# Side-chain changes in a minibinder for a chalcone isomerase domain protein

Target, a chalcone isomerase domain-containing protein from Aeromonadaceae: MKKFCCLLLLLVSQAWASPVSDLTLVGQGKMSWLFWDLYHARFYSEDGRYQANRFPQALSLRYQRNIDKEDLLTATVKEWQRLGVSWKPEWPEQLERLWPSVRTNDELVLRVDENGTSRFYFNWRLLGSIEDPAFAPAFLAIWLSTDSRDPALTRQLKGG

Starting design, a 63-residue minibinder: DLSSPENKEEREALIKEYEKIYKALVKKLKEIRKRGETYTPEAYSIVLKKLFYQDEIERLKKL

In silico complex, binder last:
């Protein structure tokens, strides 16, 4: 009984700081680049189903490599350009102020609130928010668009 | 086999060569970004090369 109670307390304590603790996993997978795993991605929604622009939603990226934040920004804008997504010049500037460089096993989470506000968490600590409701669909398209760089990962994230 | 003890000097020399290439890529990328060319195909290509050598250096150091 004590071990069972401790296990329950451990589960609760692990959820107390998580920005996705009230959400349900939709799907997950690994993004590989060249010969290496880049990150493990998890996508969450309120009911565990993918529905475009039905918030709240969250995307969790747990990195498998060290990446400088400027490199994360360059890659983000390049993916927006490739996808033909409308993006605003102030978004990379906002991200530059919010994002840290990441190391192996660091976790970056985008949580999109019911009103479409984007919140970024780094290792479960809030970094800040982007209020523009157009941001979340544009950012999530990098992983969830049918034209994503990794369609197999996209299917996995959507529950397939 | 670079992981063998008899190849330690060869492994360390390769690490030093890769660190030199990595530093040159970092410097070039910094120059490109100062010119306001942060989101160009050239900048992205250098980011990919930088990540490649970063991974290879880390791999060789673990052998």

The target's site includes a helical surface (E70, D71, L73, T74, A75, V77, K78, E79, Q81, P92), the strand tryptophans W33 and W36, and the loop residues L34, R65 to D68 and R149. All structures and effects here are computed predictions, with nothing measured. Each trial changes the incumbent, the best design so far, and is compared with it. Changes always name binder residues.

## Trial 1

Problem: What does A43N do in the binder's second helix?

Solution: Predicted affinity falls sharply. A43 only grazes target T74, and with asparagine the model cannot place the binder reliably. The larger side chain may not fit so close to the target's helix.

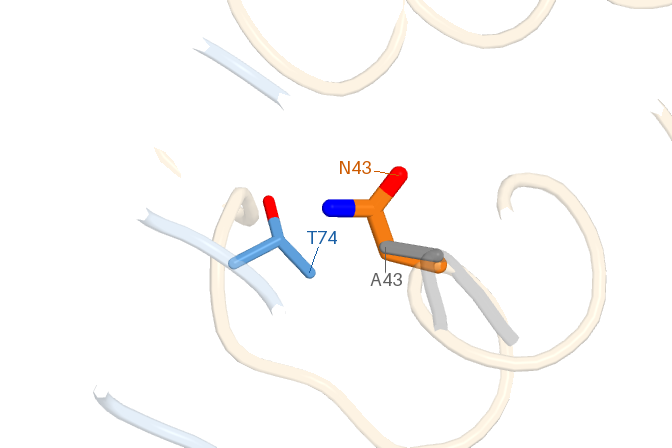
A43N beside target T74, with the old side chain gray, the new one orange and target residues blue. The close-ups each come from a single predicted structure, whose polar contacts are dashed; a bond that most other predictions lack is treated as absent in the text.

## Trial 2

Problem: How does Y39A+K50R, in the loop and second helix, fare?

Solution: It is a large predicted loss. Binder Y39 lies against target L73, T74, V77 and P92, while binder K50 forms salt bridges with target D68 and D71. The variant's placement is uncertain. Since arginine keeps the charge, the missing ring is the likelier cause, though neither change is tested alone.

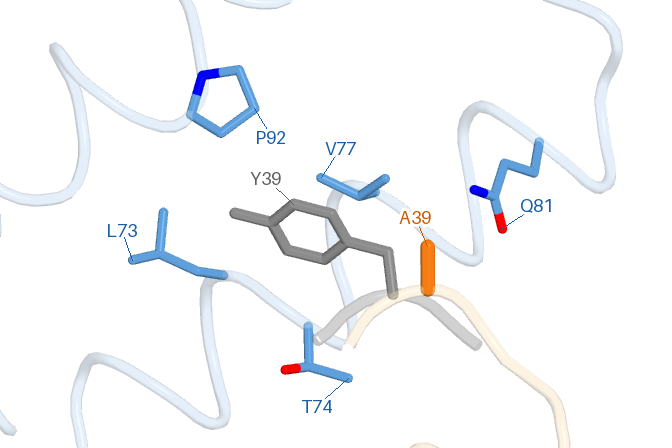
Y39A, overlaid on the earlier pose, with target L73, T74, V77 and P92.

## Trial 3

Problem: What follows from putting amides in the loop and second helix with Y39Q+L51N?

Solution: The binder is far less likely to bind, by the model, which finds no dependable arrangement. Glutamine replaces the ring covering the target's V77 and P92, and asparagine replaces a leucine that brushes target N66. Either loss of hydrophobic surface could be responsible.

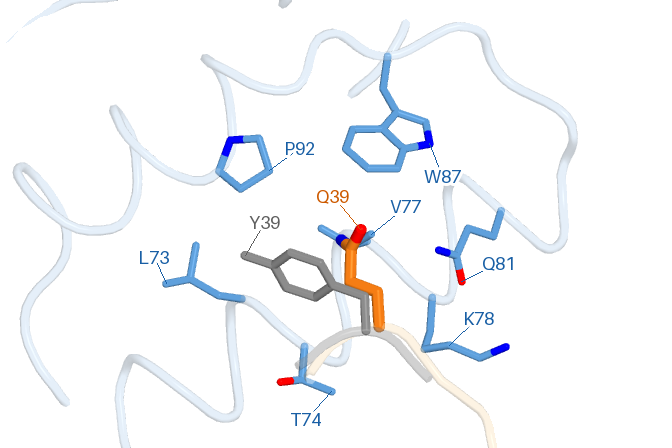
Y39Q, overlaid on the earlier pose, near target L73, T74, V77 and P92.

## Trial 4

Problem: How does the second helix respond to A43S?

Solution: The change is predicted to be neutral, so the starting design stays. Serine touches target T74 as lightly as alanine does. Set beside A43N, this suggests that size matters more here than polarity.

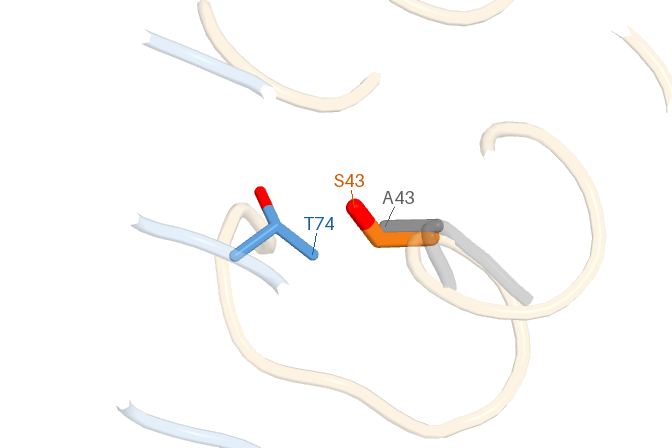
A43S next to target T74.

## Trial 5

Problem: What is the effect of R33V in the first helix?

Solution: Predicted affinity drops steeply, and the complex is no longer modelled with confidence. Binder R33 rests against target E70, hydrogen-bonds to its backbone and to T74, and forms a salt bridge with D71. Valine is short and nonpolar, so it presumably cannot serve this acidic, polar patch.

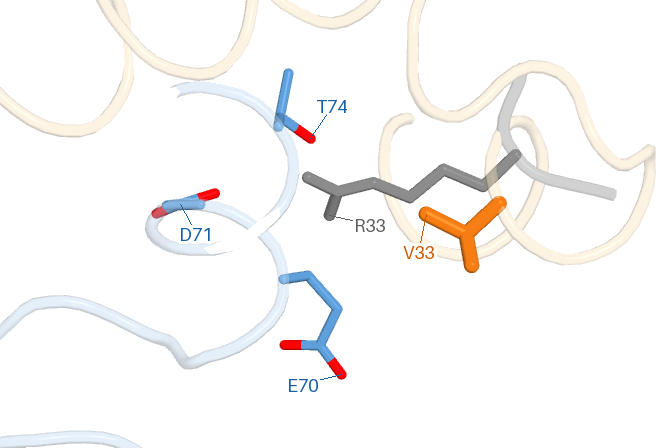
R33V with target E70, D71 and T74.

## Trial 6

Problem: Where does Y39K+K50P leave the design?

Solution: The pair is predicted to be strongly deleterious, with no trustworthy pose. Lysine puts a charge where the ring meets a largely hydrophobic target patch. Proline removes the charge that pairs with target D68 and D71, and may also distort the second helix. Their effects cannot be separated.

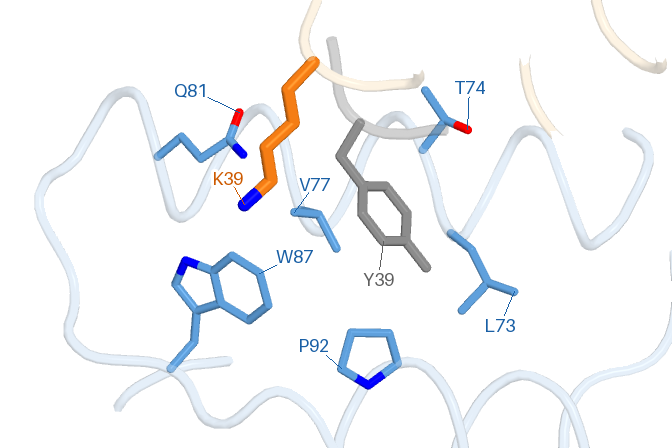
Y39K, overlaid on the earlier pose, among target L73, T74, V77 and P92.

## Trial 7

Problem: What happens with L51S in the second helix?

Solution: Predicted affinity falls, and the binder's position becomes doubtful. The leucine's faint contact with target N66 hardly explains this. Its hydrophobic bulk or its preference for helices may help hold the binder in shape.

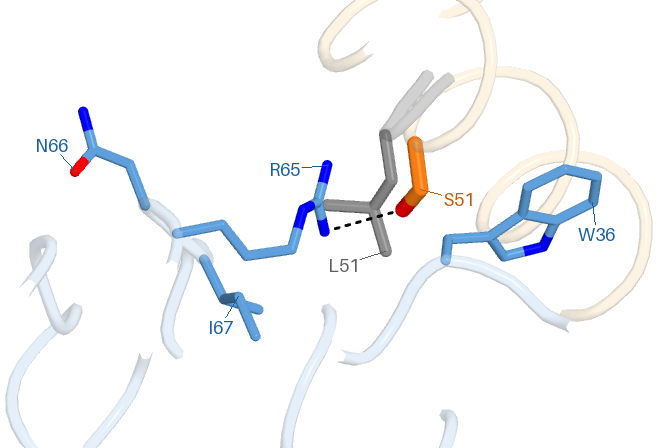
L51S near target W36, R65, N66 and I67.

## Trial 8

Problem: How do the second-helix tyrosines of A43Y+F52Y perform?

Solution: They bring a large predicted loss, and the model settles on no reliable complex. Binder F52, which lies against target W36, gains only a hydroxyl, whereas A43, beside target T74, gains a whole ring. Crowding at 43 would fit the earlier trials, but F52Y may contribute.

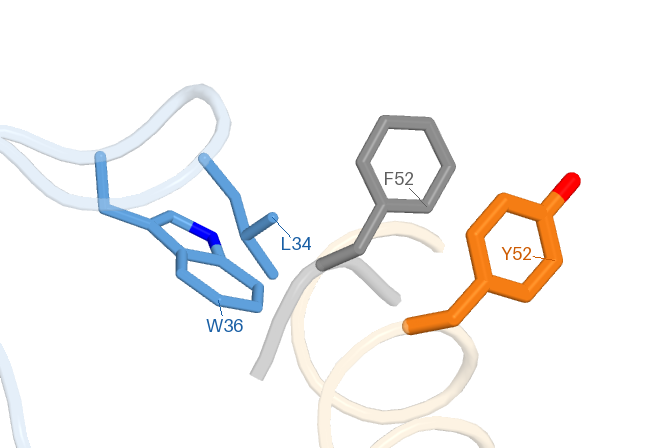
F52Y beside target L34 and W36.

## Trial 9

Problem: What comes of Y44E in the second helix?

Solution: Predicted affinity is about unchanged, and the incumbent stands. Tyrosine covers target T74, A75 and K78. Glutamate keeps the K78 contact and forms a salt bridge with target R149, but sits near the like charge of E79. These effects plausibly cancel.

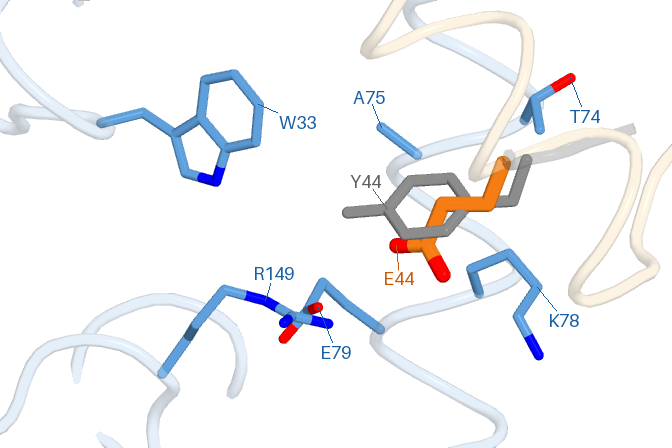
Y44E with target T74, A75, K78, E79 and R149.

## Trial 10

Problem: What does T38P+P41D do to the loop and the start of the second helix?

Solution: It gives a large predicted gain and becomes the incumbent. Binder P38 keeps the backbone hydrogen bond to target T74. Where P41 only skims target K78, D41 forms a salt bridge with it, and binder L51 now meets target W36. The charge pair and a stiffer loop could both help, but neither is isolated.

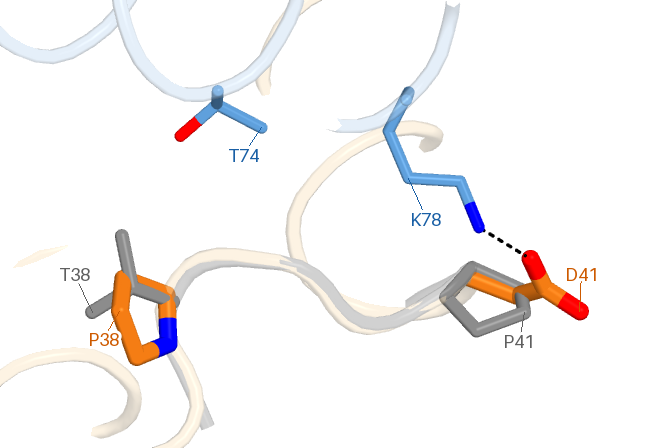
T38P+P41D with target T74 and K78.

## Trial 11

Problem: How does R33Q+P38E, in the first helix and loop, compare?

Solution: The variant is less likely to bind, by the model. Binder Q33 still leans on target E70 but loses arginine's hydrogen bonds and its salt bridge to D71. Binder E38 retains the backbone bond to target T74. The contacts point toward position 33, although a looser loop may also cost something.

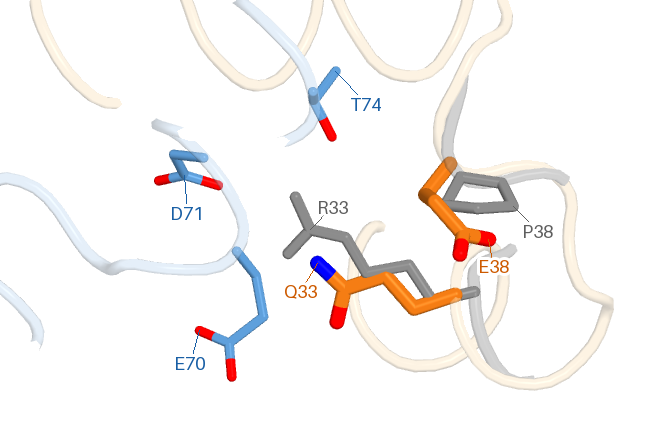
R33Q+P38E facing target E70, D71 and T74.

## Trial 12

Problem: What does Y44E do now that the binder carries P38 and D41?

Solution: Again it is predicted to be neutral, and Y44 stays. Glutamate gives up contact with target T74 and A75, keeps K78 and pairs with R149 while lying close to E79. The same trade appears in both backgrounds.

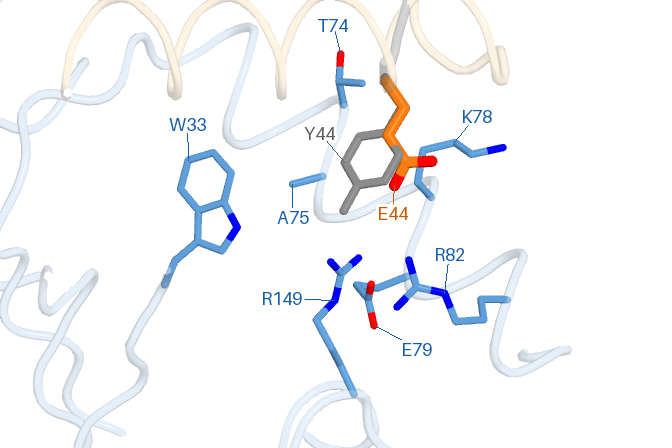
Y44E among target T74, A75, K78, E79 and R149.

## Trial 13

Problem: What results from P38V+L51K, in the loop and second helix?

Solution: Predicted affinity falls a long way, leaving the binding arrangement unresolved. Binder L51 now lies against target W36, where a charged lysine may suit less well, consistent with L51S. Valine may also alter the loop whose backbone bonds to target T74, so the cause stays open.

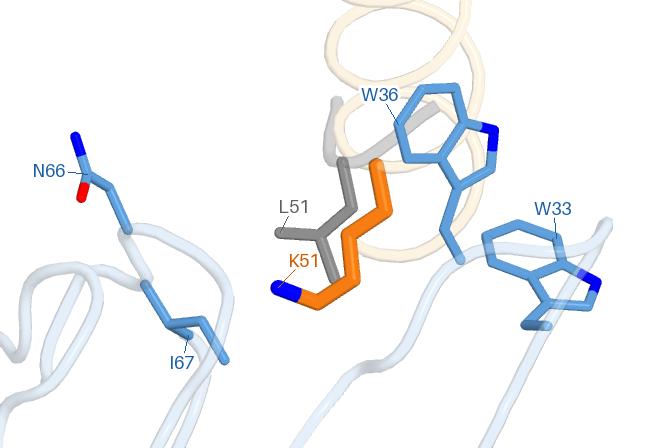
L51K near target W33, W36, N66 and I67.

## Trial 14

Problem: How does D55A, late in the second helix, affect the design?

Solution: The change is predicted to be beneficial and joins the incumbent. Alanine gives up the salt bridge to target R65 but stays against W36. Binder L51 shifts from target W36 to W33, and binder F52 adds contacts with target W33 and L34. A small, helix-favoring residue may let this hydrophobic cluster settle better, outweighing the lost charge pair.

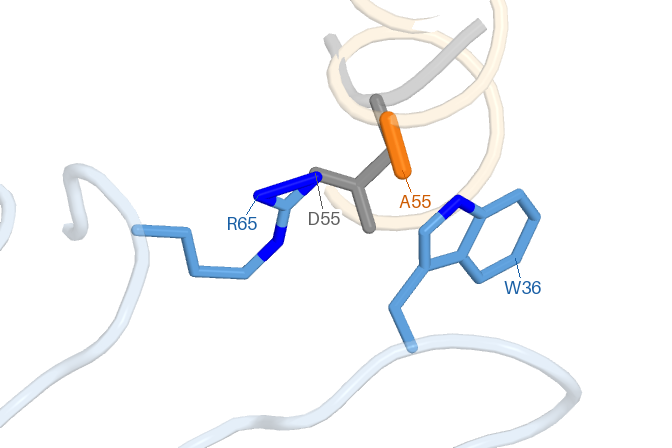
D55A with target W36 and R65.

## Trial 15

Problem: What is the result of T40D+A55Q, in the loop and second helix?

Solution: It is a predicted loss. Binder Q55 keeps contact with target W36 and hydrogen-bonds to R65, while D40 loses threonine's slight touch on target K78. Binder Y44 gains a hydrogen bond to target E79, as does the Y39 backbone to K78. However, binder L51 and F52 leave target W33, and the P38 backbone releases target T74. Those losses may dominate, whichever change causes them.

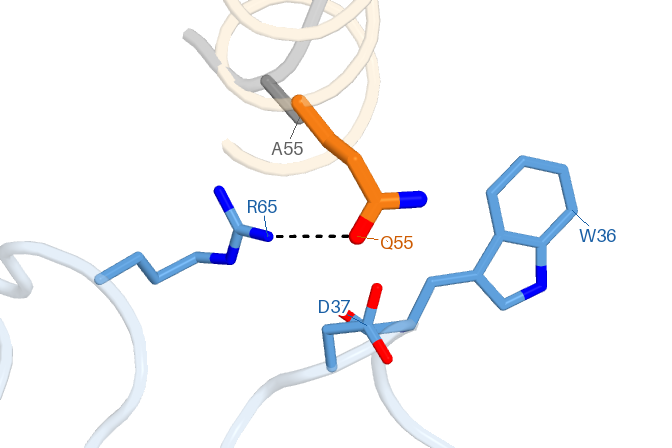
A55Q beside target W36, D37 and R65.

## Trial 16

Problem: What does shortening a second-helix acid with E56D do?

Solution: Predicted affinity holds level, and E56 is retained. Glutamate rests against target W36, which aspartate scarcely reaches, while binder Q54 gains a hydrogen bond to target R65. The contact from position 56 appears dispensable or easily offset.

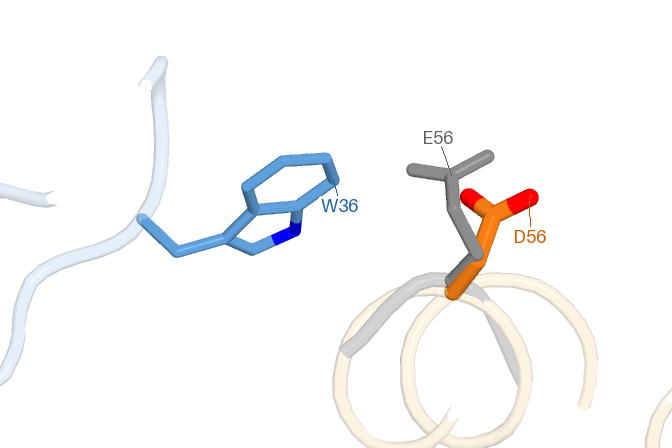
E56D next to target W36.

## Trial 17

Problem: How does R33Y+E56Y, with a change in each helix, turn out?

Solution: The model finds it about as likely to bind as the incumbent, which stays. Binder Y33 keeps arginine's contacts with target E70 and T74 and replaces the D71 salt bridge with a hydrogen bond. Binder Y56 makes no lasting target contact. Elsewhere, binder Y44 bonds to target E79, while L51 and F52 leave the target's W33. Reach and hydrogen bonding may matter more than charge at 33, though the paired change could mask a cost.

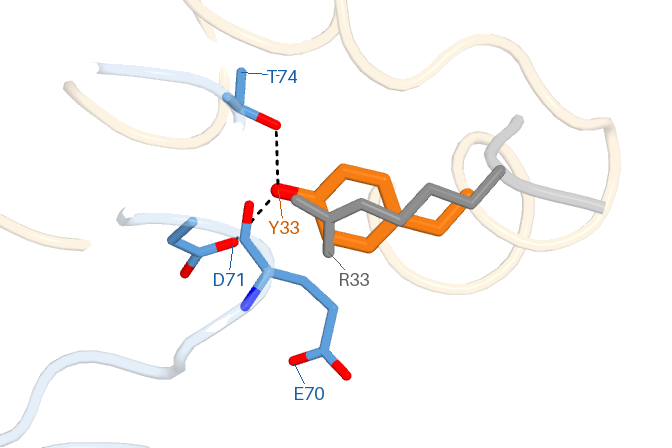
R33Y with target E70, D71 and T74.

## Trial 18

Problem: What is the effect of F52I in the second helix?

Solution: There is no clear predicted gain or loss, so F52 remains. Phenylalanine touches target W33, L34 and W36, whereas isoleucine keeps only L34. The contacts do not explain this tolerance, but an aromatic ring seems optional here.

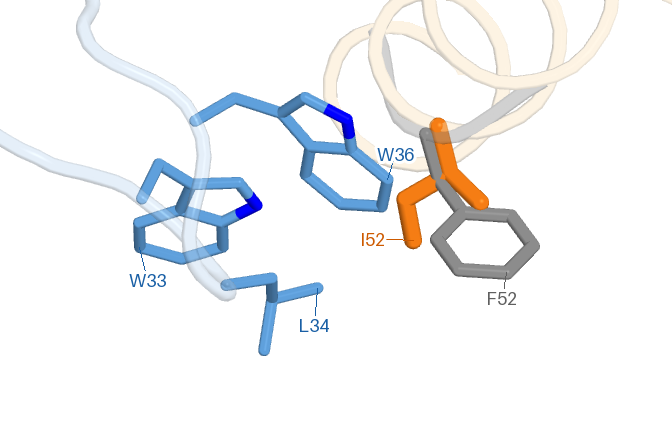
F52I against target W33, L34 and W36.

## What the target wants

The best design carries T38P+P41D+D55A, with a confidently modelled interface and a large predicted gain over the start.

Final sequence: DLSSPENKEEREALIKEYEKIYKALVKKLKEIRKRGEPYTDEAYSIVLKKLFYQAEIERLKKL

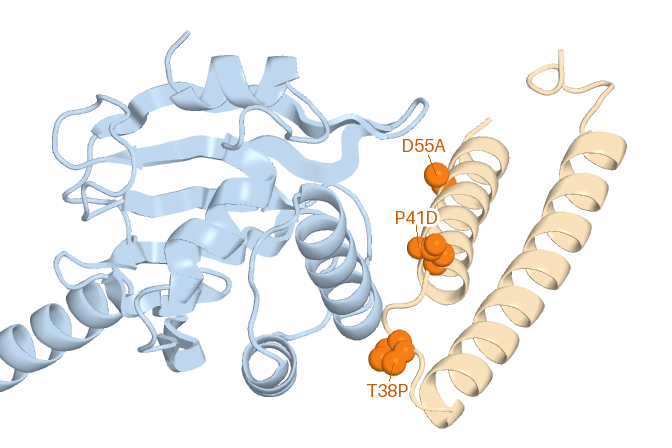
The final complex, with the target pale blue, the binder pale orange and side chains that differ from the start as orange spheres.

Along the target's helical surface, the predictions favor a long hydrogen-bonding side chain at binder position 33, arginine or possibly tyrosine, to reach E70, D71 and T74. They favor binder P38 together with D41, which pairs with target K78, and a small residue at 43. Binder Y39 covers target V77 and P92, and binder K50 meets target D68 and D71. Both seem worth keeping, although they are only ever changed in pairs. Position 44 accepts tyrosine or glutamate.

Around the target's W33, L34 and W36, the predictions favor nonpolar side chains: leucine at binder position 51, phenylalanine or isoleucine at 52, and alanine at 55. Binder V47 and L48 also line the interface, and Q54 and E58 meet target N66 and R65, but these are untested.

The predictions argue against valine at 33, bulk at 43 and polar residues at 39 or 51. They also caution against keeping a salt bridge for its own sake, since the modelled design improves when the one at 55 gives way to more hydrophobic contact.